The target was an acyl carrier protein from an unclassified Streptomyces, and the sequence used may represent only one domain of it. Proteins of this family carry growing acyl chains between biosynthetic enzymes.

Target sequence: MSADTTTRIETEVLGFVKERTGLELGAADDLFATGAVTSLFAMHLVTHVEQTYGVSVTGSLLKLDNFRSASAVAALVTTLRQEP

The starting binder was an antibody Fv, with heavy and light chains each numbered sequentially: VH: DVQLQESGPSLVKPSQTLSLTCSVTGDSITSDEWSWIRKFPGNRLEYMGFVGINGYTSYNPSLKSRISITRDTSKNQYYLDLNSVTTEDTATYYCANTFYGYWGQGTLVTVSA VL: DIVLTQSPATLSVTPGNSVSLSCRASQSISIFLHWYQQKSHESPRLLIKYANQRVSGIPSRFSGSGSGTDFTLSINSVETEDFGMYFCQQVDEQLVTFGGGTKLEIK

Modelled complex:
Amino acid sequence: MSADTTTRIETEVLGFVKERTGLELGAADDLFATGAVTSLFAMHLVTHVEQTYGVSVTGSLLKLDNFRSASAVAALVTTLRQEP
Amino acid sequence: DVQLQESGPSLVKPSQTLSLTCSVTGDSITSDEWSWIRKFPGNRLEYMGFVGINGYTSYNPSLKSRISITRDTSKNQYYLDLNSVTTEDTATYYCANTFYGYWGQGTLVTVSA
Amino acid sequence: DIVLTQSPATLSVTPGNSVSLSCRASQSISIFLHWYQQKSHESPRLLIKYANQRVSGIPSRFSGSGSGTDFTLSINSVETEDFGMYFCQQVDEQLVTFGGGTKLEIK
Repeated sequence: MSADTTTRIETEVLGFVKERTGLELGAADDLFATGAVTSLFAMHLVTHVEQTYGVSVTGSLLKLDNFRSASAVAALVTTLRQEP
Repeated sequence: DVQLQESGPSLVKPSQTLSLTCSVTGDSITSDEWSWIRKFPGNRLEYMGFVGINGYTSYNPSLKSRISITRDTSKNQYYLDLNSVTTEDTATYYCANTFYGYWGQGTLVTVSA
Repeated sequence: DIVLTQSPATLSVTPGNSVSLSCRASQSISIFLHWYQQKSHESPRLLIKYANQRVSGIPSRFSGSGSGTDFTLSINSVETEDFGMYFCQQVDEQLVTFGGGTKLEIK
């Protein structure tokens, strides 16, 4: 995945986080570091990612670690778009 | 497979602290959020709170003055302490991971003189 | 708090018949509702997540529908092992809450 595509995903996720929580984070920042983001937020983020990128997050990929940062989400989306 | 198992006393006297342990196997407790949920007689469920990935806690406001949820990552365990219990705290207590939908078997705790 | 109202409180059914269980939220929770089954002396078992996504290993006779405030769990051709309590759980960004439950029992 190109750097431009990764950056676009990261920017989208960071925008979603800011809109829902008010946090302004960098792409590698841990979403859960402040306690303002919980597994409930992660459930909303999963749905947002699925709708925005046309992917399905199921099974072992449905882990909070995959949603710990905007960069983690970008990597997950890349993985899901490359699956057969 | 992730498994959760509650342990602790089945009988606690009023005004004492109810202390329970949840043992987690199949996953590290540092990689997720871990909750306590209780079911009262009559099947009413109440979410009590959680300890999160980085050790942050969040508690049901109705319990905030009495509840503490902690963890010991070296034992892969997390704990519930509920202070100043009354007979109204009699319930089945579950440890749970609500993101994945995993629940322990539950342990009945009776608060009685 | 988001209140979840489940109806009916008790549902008596002959095995082989189909049933529907209702969960209504006091405000919109979009699709952020889960359904659990709990049999006597067992752990709650997640059946349906996000209103309509059946969890791996759950029989196809279970299905979920709805969004917003009105949600339904459907069980086609109830089997004897299906008897027990069913409850809904909202997992919107607010405090997690549960419905009062529906007891599914043999008629």

The site centred on a helical stretch of the target from S39 to T47, flanked by the loop around F32 and the segment from L62 to R68. Residues labelled heavy or light belong to the binder, and all others to the target. All structures and binding effects described here were computed, not measured. Each design was built from, and compared with, the best one so far, termed the reference.

## Design 1: light F32N

Light F32, in CDR-L1, lay against target H44 and T47. With light F32N, the binder was predicted to hold more loosely than the reference. The complex could not be modelled reliably, but a small amide probably covered this helical surface less well than an aromatic ring.

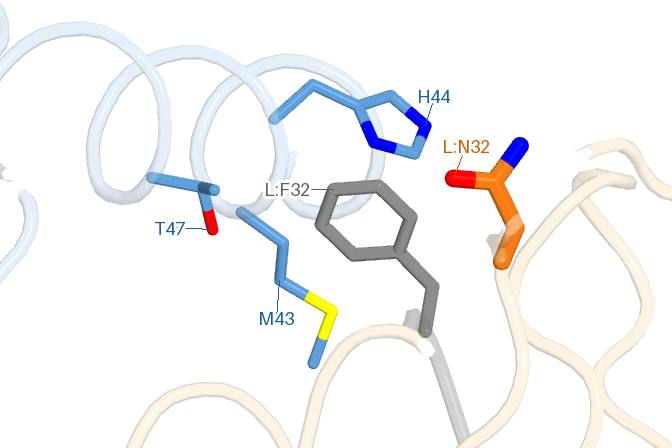
Light F32N is shown with target M43, H44 and T47, with the old side chain gray, the new one orange and target residues blue. Each close-up shows one of several predicted models, with close polar atoms joined by dashes; the description keeps to bonds found in a majority of the models.

## Design 2: heavy Y56N and light V91F

Heavy Y56, in CDR-H2, rested on target T34 and G35, while light V91, in CDR-L3, met L40 and M43. The complex bearing heavy Y56N and light V91F was predicted to be about as tight as the reference, which was retained.

Heavy N56 made no lasting contact, and light F91 kept M43 but not L40. Elsewhere, heavy S31 formed a backbone hydrogen bond with D65, and heavy D32 reached K63 and bonded to the L64 backbone. These gains may have offset the losses.

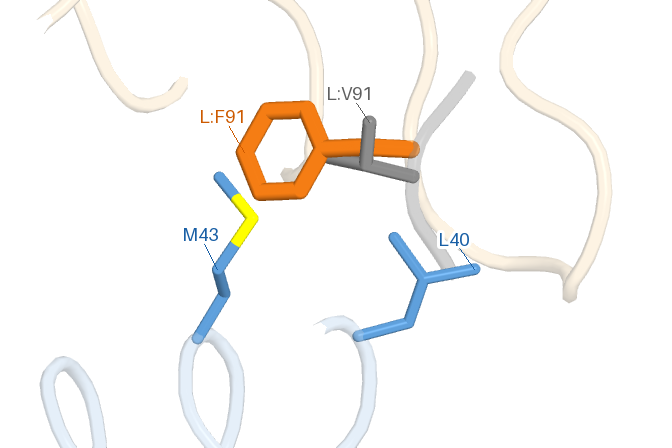
Light V91F is shown with target L40 and M43.

## Design 3: heavy Y56Q and heavy F99Q

Heavy Y56Q was paired with F99Q in CDR-H3. The tyrosine had covered target T34 and G35, and the phenylalanine sat among S39, A42, M43, L62, K63 and L64. Predicted recognition of the target was poorer, and no dependable pose emerged. Since another amide at heavy 56 had been tolerated in design 2, polarity at heavy 99 was the likelier cause, although neither replacement was isolated.

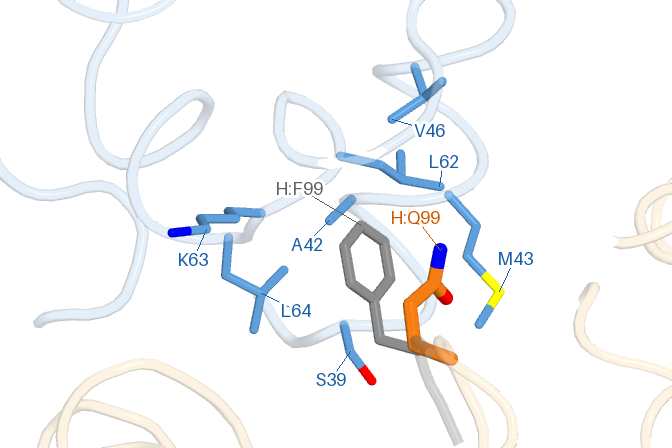
Heavy F99Q, laid onto the reference pose, is shown with target S39, A42, M43, V46 and L62 to L64.

## Design 4: heavy F99E

Heavy F99E alone put a carboxylate in place of the ring lying between target M43 and L64. In the calculations, this was a strongly affinity-reducing change. The binder's position was left uncertain. Burying a charge among largely nonpolar groups costs hydration energy, which nearby target K63 apparently could not repay.

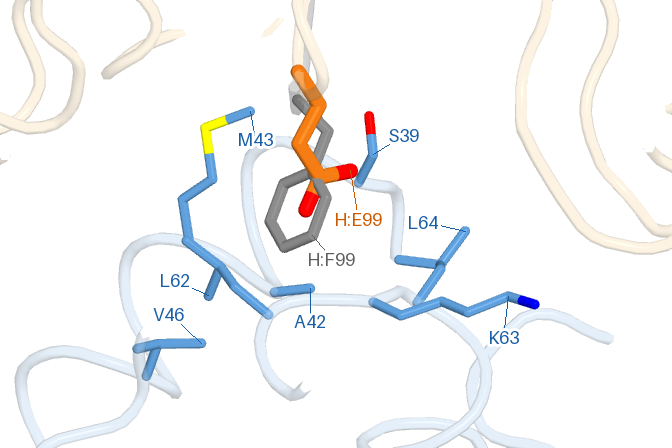
Heavy F99E is shown with target S39, A42, M43, V46 and L62 to L64.

## Design 5: heavy F99N

Heavy F99N placed a short, neutral amide where the ring had met target A42, M43, L62 and L64. Adding it was expected to make binding weaker, and again no trustworthy pose was obtained. Charge was therefore unlikely to be the whole problem at this position, and the loss of hydrophobic bulk probably mattered too.

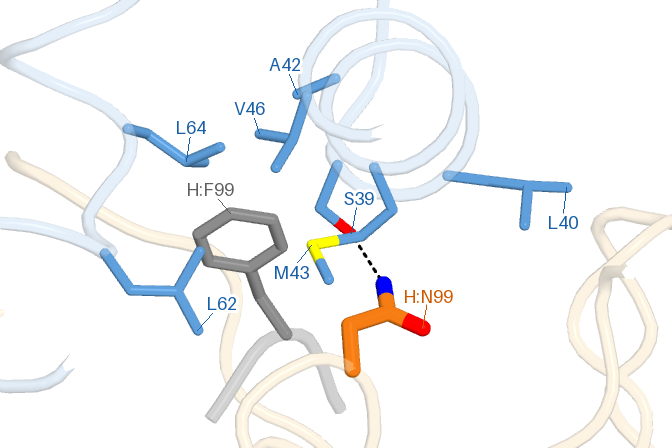
Heavy F99N is shown with target S39, L40, A42, M43, V46, L62 and L64.

## Design 6: heavy E33K

Heavy E33, in CDR-H1, lay against target S39 and hydrogen-bonded to both its side chain and its backbone. According to the structural model, heavy E33K greatly decreased binding, leaving no well-defined complex. A carboxylate can accept hydrogen bonds from a hydroxyl and a backbone amide at the start of a helix. Lysine cannot, which plausibly explained the loss.

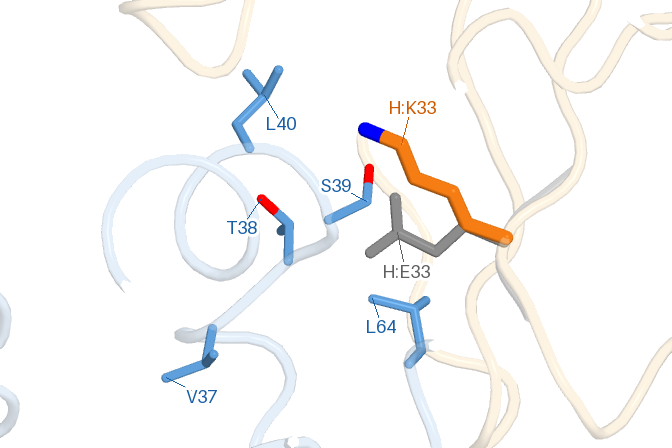
Heavy E33K, laid onto the reference pose, is shown with target V37 to L40 and L64.

## Design 7: light I31V and light E93S

Light I31, in CDR-L1, only grazed target T47, as light E93, in CDR-L3, did L40. With light I31V and E93S, the binder was predicted to be looser than the reference, and its placement was unresolved. Such marginal contacts did not explain the result, nor could the two replacements be separated.

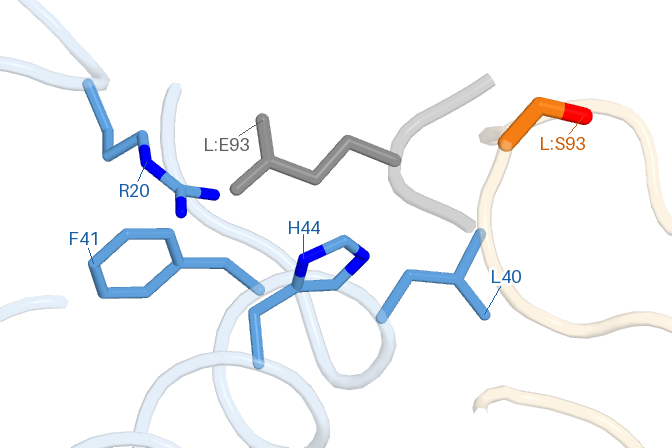
Light E93S is shown with target R20, L40, F41 and H44.

## Design 8: heavy D32V

Heavy D32, in CDR-H1, leaned against target L64. The complex formed with heavy D32V was predicted to be looser than the reference and could not be modelled with confidence. Valine might seem a natural neighbour for leucine, but the aspartate's polarity or its influence on loop shape may have mattered more.

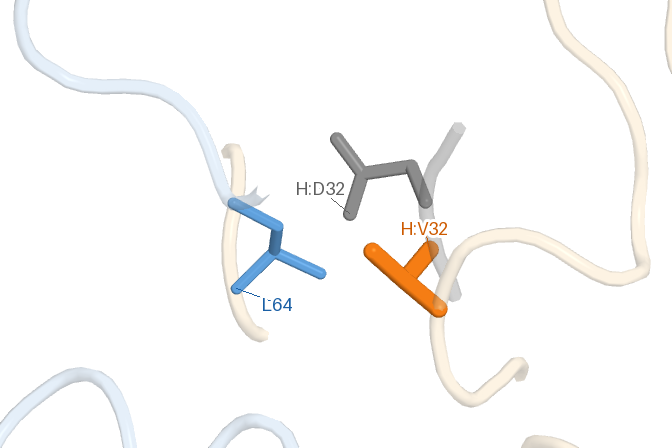
Heavy D32V is shown with target L64.

## Design 9: heavy F99Y and light E93T

Heavy F99Y added a hydroxyl to the ring between target M43 and L64, while light E93T altered a residue at the fringe of L40. Computed recognition of the target was poorer, with no reliable binding geometry. The hydroxyl may have lacked room or a partner, although light E93T could also have contributed.

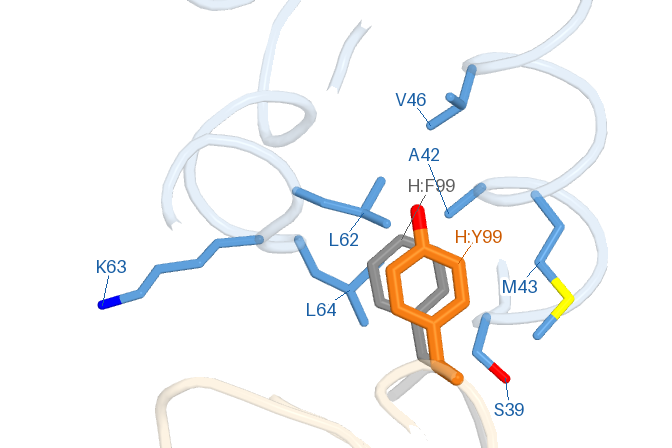
Heavy F99Y is shown with target S39, A42, M43, V46 and L62 to L64.

## Design 10: light D92R

Light D92, in CDR-L3, hydrogen-bonded to target H44. Light D92R reversed its charge and was modelled as a roughly affinity-neutral change, so it was not carried forward. The arginine merely brushed L40 and H44, while light Q94 gained a hydrogen bond to T38. Either the original bond contributed little, or the new one compensated.

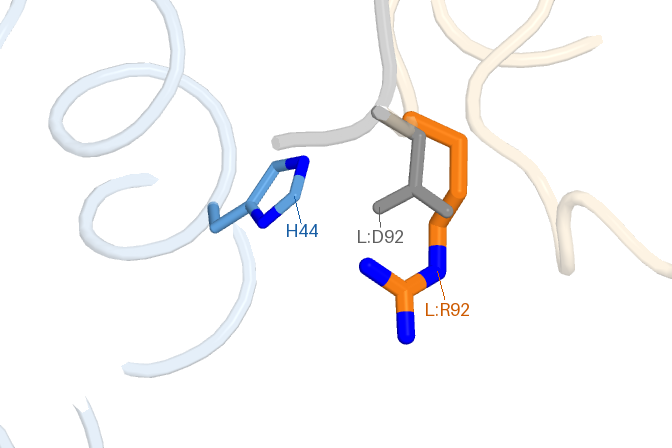
Light D92R is shown with target H44.

## Design 11: heavy T98A and heavy F99V

Heavy T98A and F99V shrank adjacent CDR-H3 residues. The threonine had skimmed target S39 and M43, and the phenylalanine had spanned the patch from M43 to L64. Adding the pair was expected to weaken binding, and no convincing pose was found. Valine was hydrophobic but perhaps too small, though the alanine's share remained unknown.

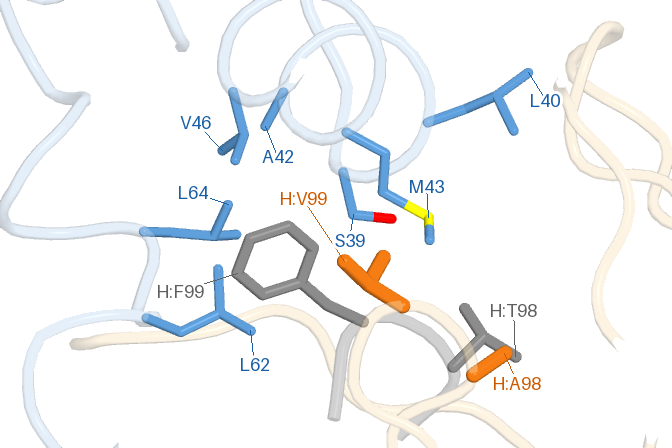
Heavy F99V and T98A are shown with target S39, L40, A42, M43, V46, L62 and L64.

## Design 12: heavy T98L

Heavy T98L enlarged the residue that lay just within reach of target S39 and M43. According to the structural model, it increased binding, and this design became the reference.

The leucine made only slight contact with M43. Meanwhile, heavy I53 lost R68, and heavy N54 lost its hydrogen bonds to D30 and R68. The contacts thus did not explain the gain, although leucine may have supported the loop carrying heavy F99.

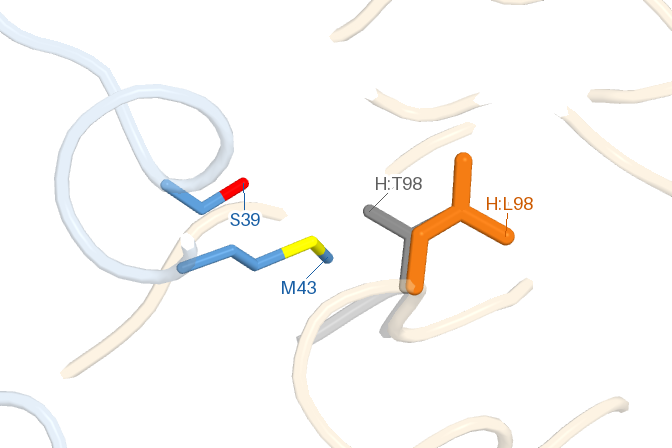
Heavy T98L is shown with target S39 and M43.

## Design 13: heavy F99L and light E93L

In the new reference, heavy F99 reached target V46 as well as its earlier partners, and light E93 remained at the edge of L40. With heavy F99L and light E93L, the binder was predicted to be much looser, and its orientation was undetermined. Leucine may have been a poor substitute for a broad, flat ring, but the light-chain replacement could not be excluded as a cause.

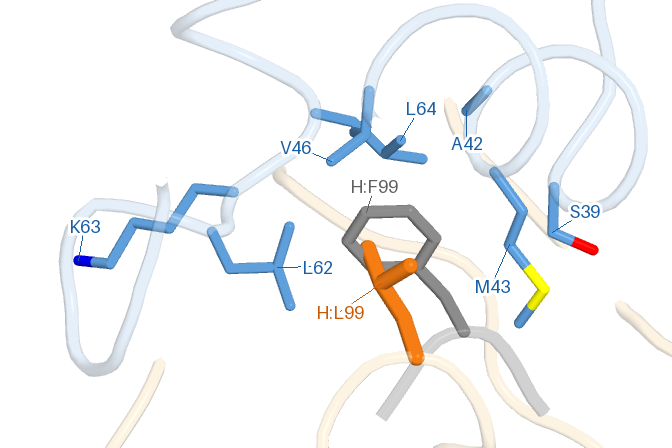
Heavy F99L is shown with target S39, A42, M43, V46 and L62 to L64.

## Design 14: light I31N

Light I31 by now sat against target T47. The complex bearing light I31N was predicted to be looser than the reference. The asparagine made only glancing contact with T47 and Q51. This suggested a preference for isoleucine's nonpolar bulk, consistent with design 7, where it had been shortened alongside another replacement.

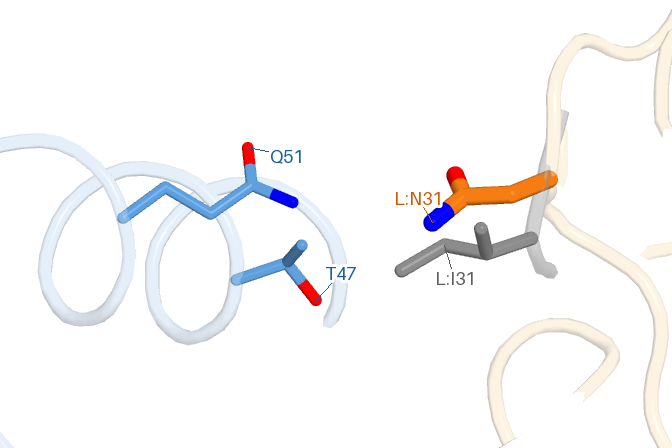
Light I31N is shown with target T47 and Q51.

## Design 15: heavy I53V and heavy Y100S

Heavy I53, in CDR-H2, contacted target F32, and heavy Y100, in CDR-H3, lay along K63. With heavy I53V and Y100S, predicted recognition of the target was better, and both were carried into the reference.

The valine kept F32 and reached R68, and the serine hydrogen-bonded to the L62 backbone. Heavy S31 gained contact and a hydrogen bond with R68, while heavy N54 shifted its bond from the backbone of F32 to that of A33. The backbones of light V91 and D92 lost bonds to H44. Smaller side chains may have let the heavy loops settle closer, but neither replacement could be credited alone.

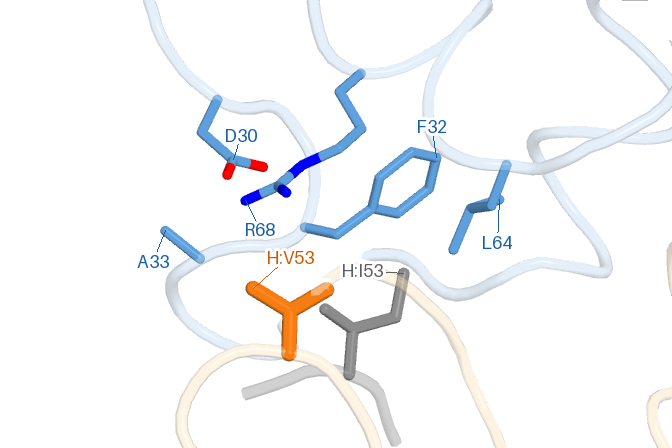
Heavy I53V is shown with target D30, F32, A33, L64 and R68.

## Design 16: heavy S31Y

Heavy S31, in CDR-H1, touched and hydrogen-bonded to target R68. Heavy S31Y was computed to be a strongly affinity-enhancing change and was adopted.

The tyrosine lay against D30, F32, L64, D65 and R68, and hydrogen-bonded to D30. Heavy D27 gained a salt bridge with K63 and heavy V53 reached A33, while heavy D32 lost contact with L64. The ring probably covered nonpolar surface beyond the reach of serine, with its hydroxyl suited to the polar rim.

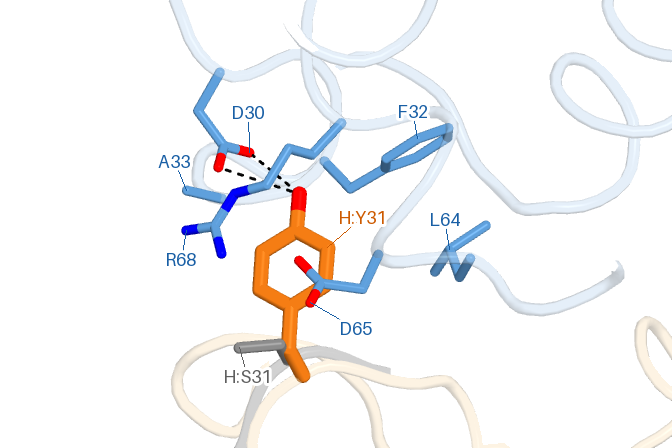
Heavy S31Y is shown with target D30, F32, A33, L64, D65 and R68.

## The final design and the target's preferences

Design 16 was the best overall, combining heavy S31Y, I53V, T98L and Y100S with an unchanged light chain. Its interface was modelled with confidence, and its predicted binding was far better than that of the starting design.

Final sequence: VH: DVQLQESGPSLVKPSQTLSLTCSVTGDSITYDEWSWIRKFPGNRLEYMGFVGVNGYTSYNPSLKSRISITRDTSKNQYYLDLNSVTTEDTATYYCANLFSGYWGQGTLVTVSA VL: DIVLTQSPATLSVTPGNSVSLSCRASQSISIFLHWYQQKSHESPRLLIKYANQRVSGIPSRFSGSGSGTDFTLSINSVETEDFGMYFCQQVDEQLVTFGGGTKLEIK

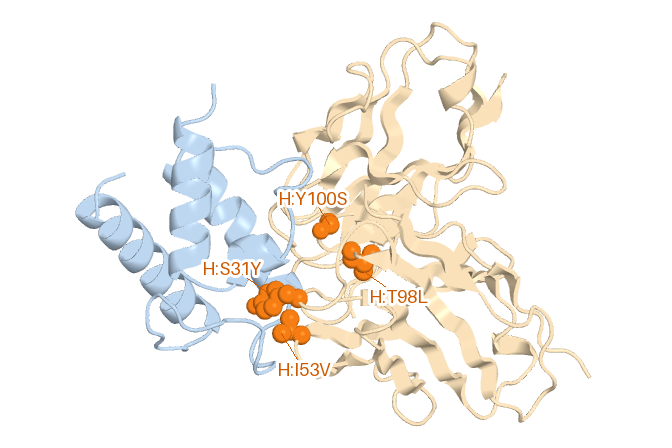
The final complex is shown with the target pale blue, the binder pale orange and the side chains differing from the start as orange spheres.

The predictions favored an interface carried by aromatic side chains: phenylalanine at heavy 99 among target A42, M43, V46, L62, L64 and F67, tyrosine at heavy 31 between D30, F32, L64 and R68, and phenylalanine at light 32 over M43, H44 and T47. They also favored glutamate at heavy 33 to bond with S39, isoleucine at light 31 beside T47, and leucine at heavy 98. The smaller valine and serine at heavy 53 and 100 were supported only as a pair.

Light 92 tolerated charge reversal, and heavy 56 and light 91 tolerated a joint change. The predictions argued against polar or charged residues at heavy 99, lysine at heavy 33, valine at heavy 32 and asparagine at light 31 or 32. Other hydrophobic residues at heavy 99, and any replacement of light E93, appeared only in combinations, all of which were predicted to weaken binding.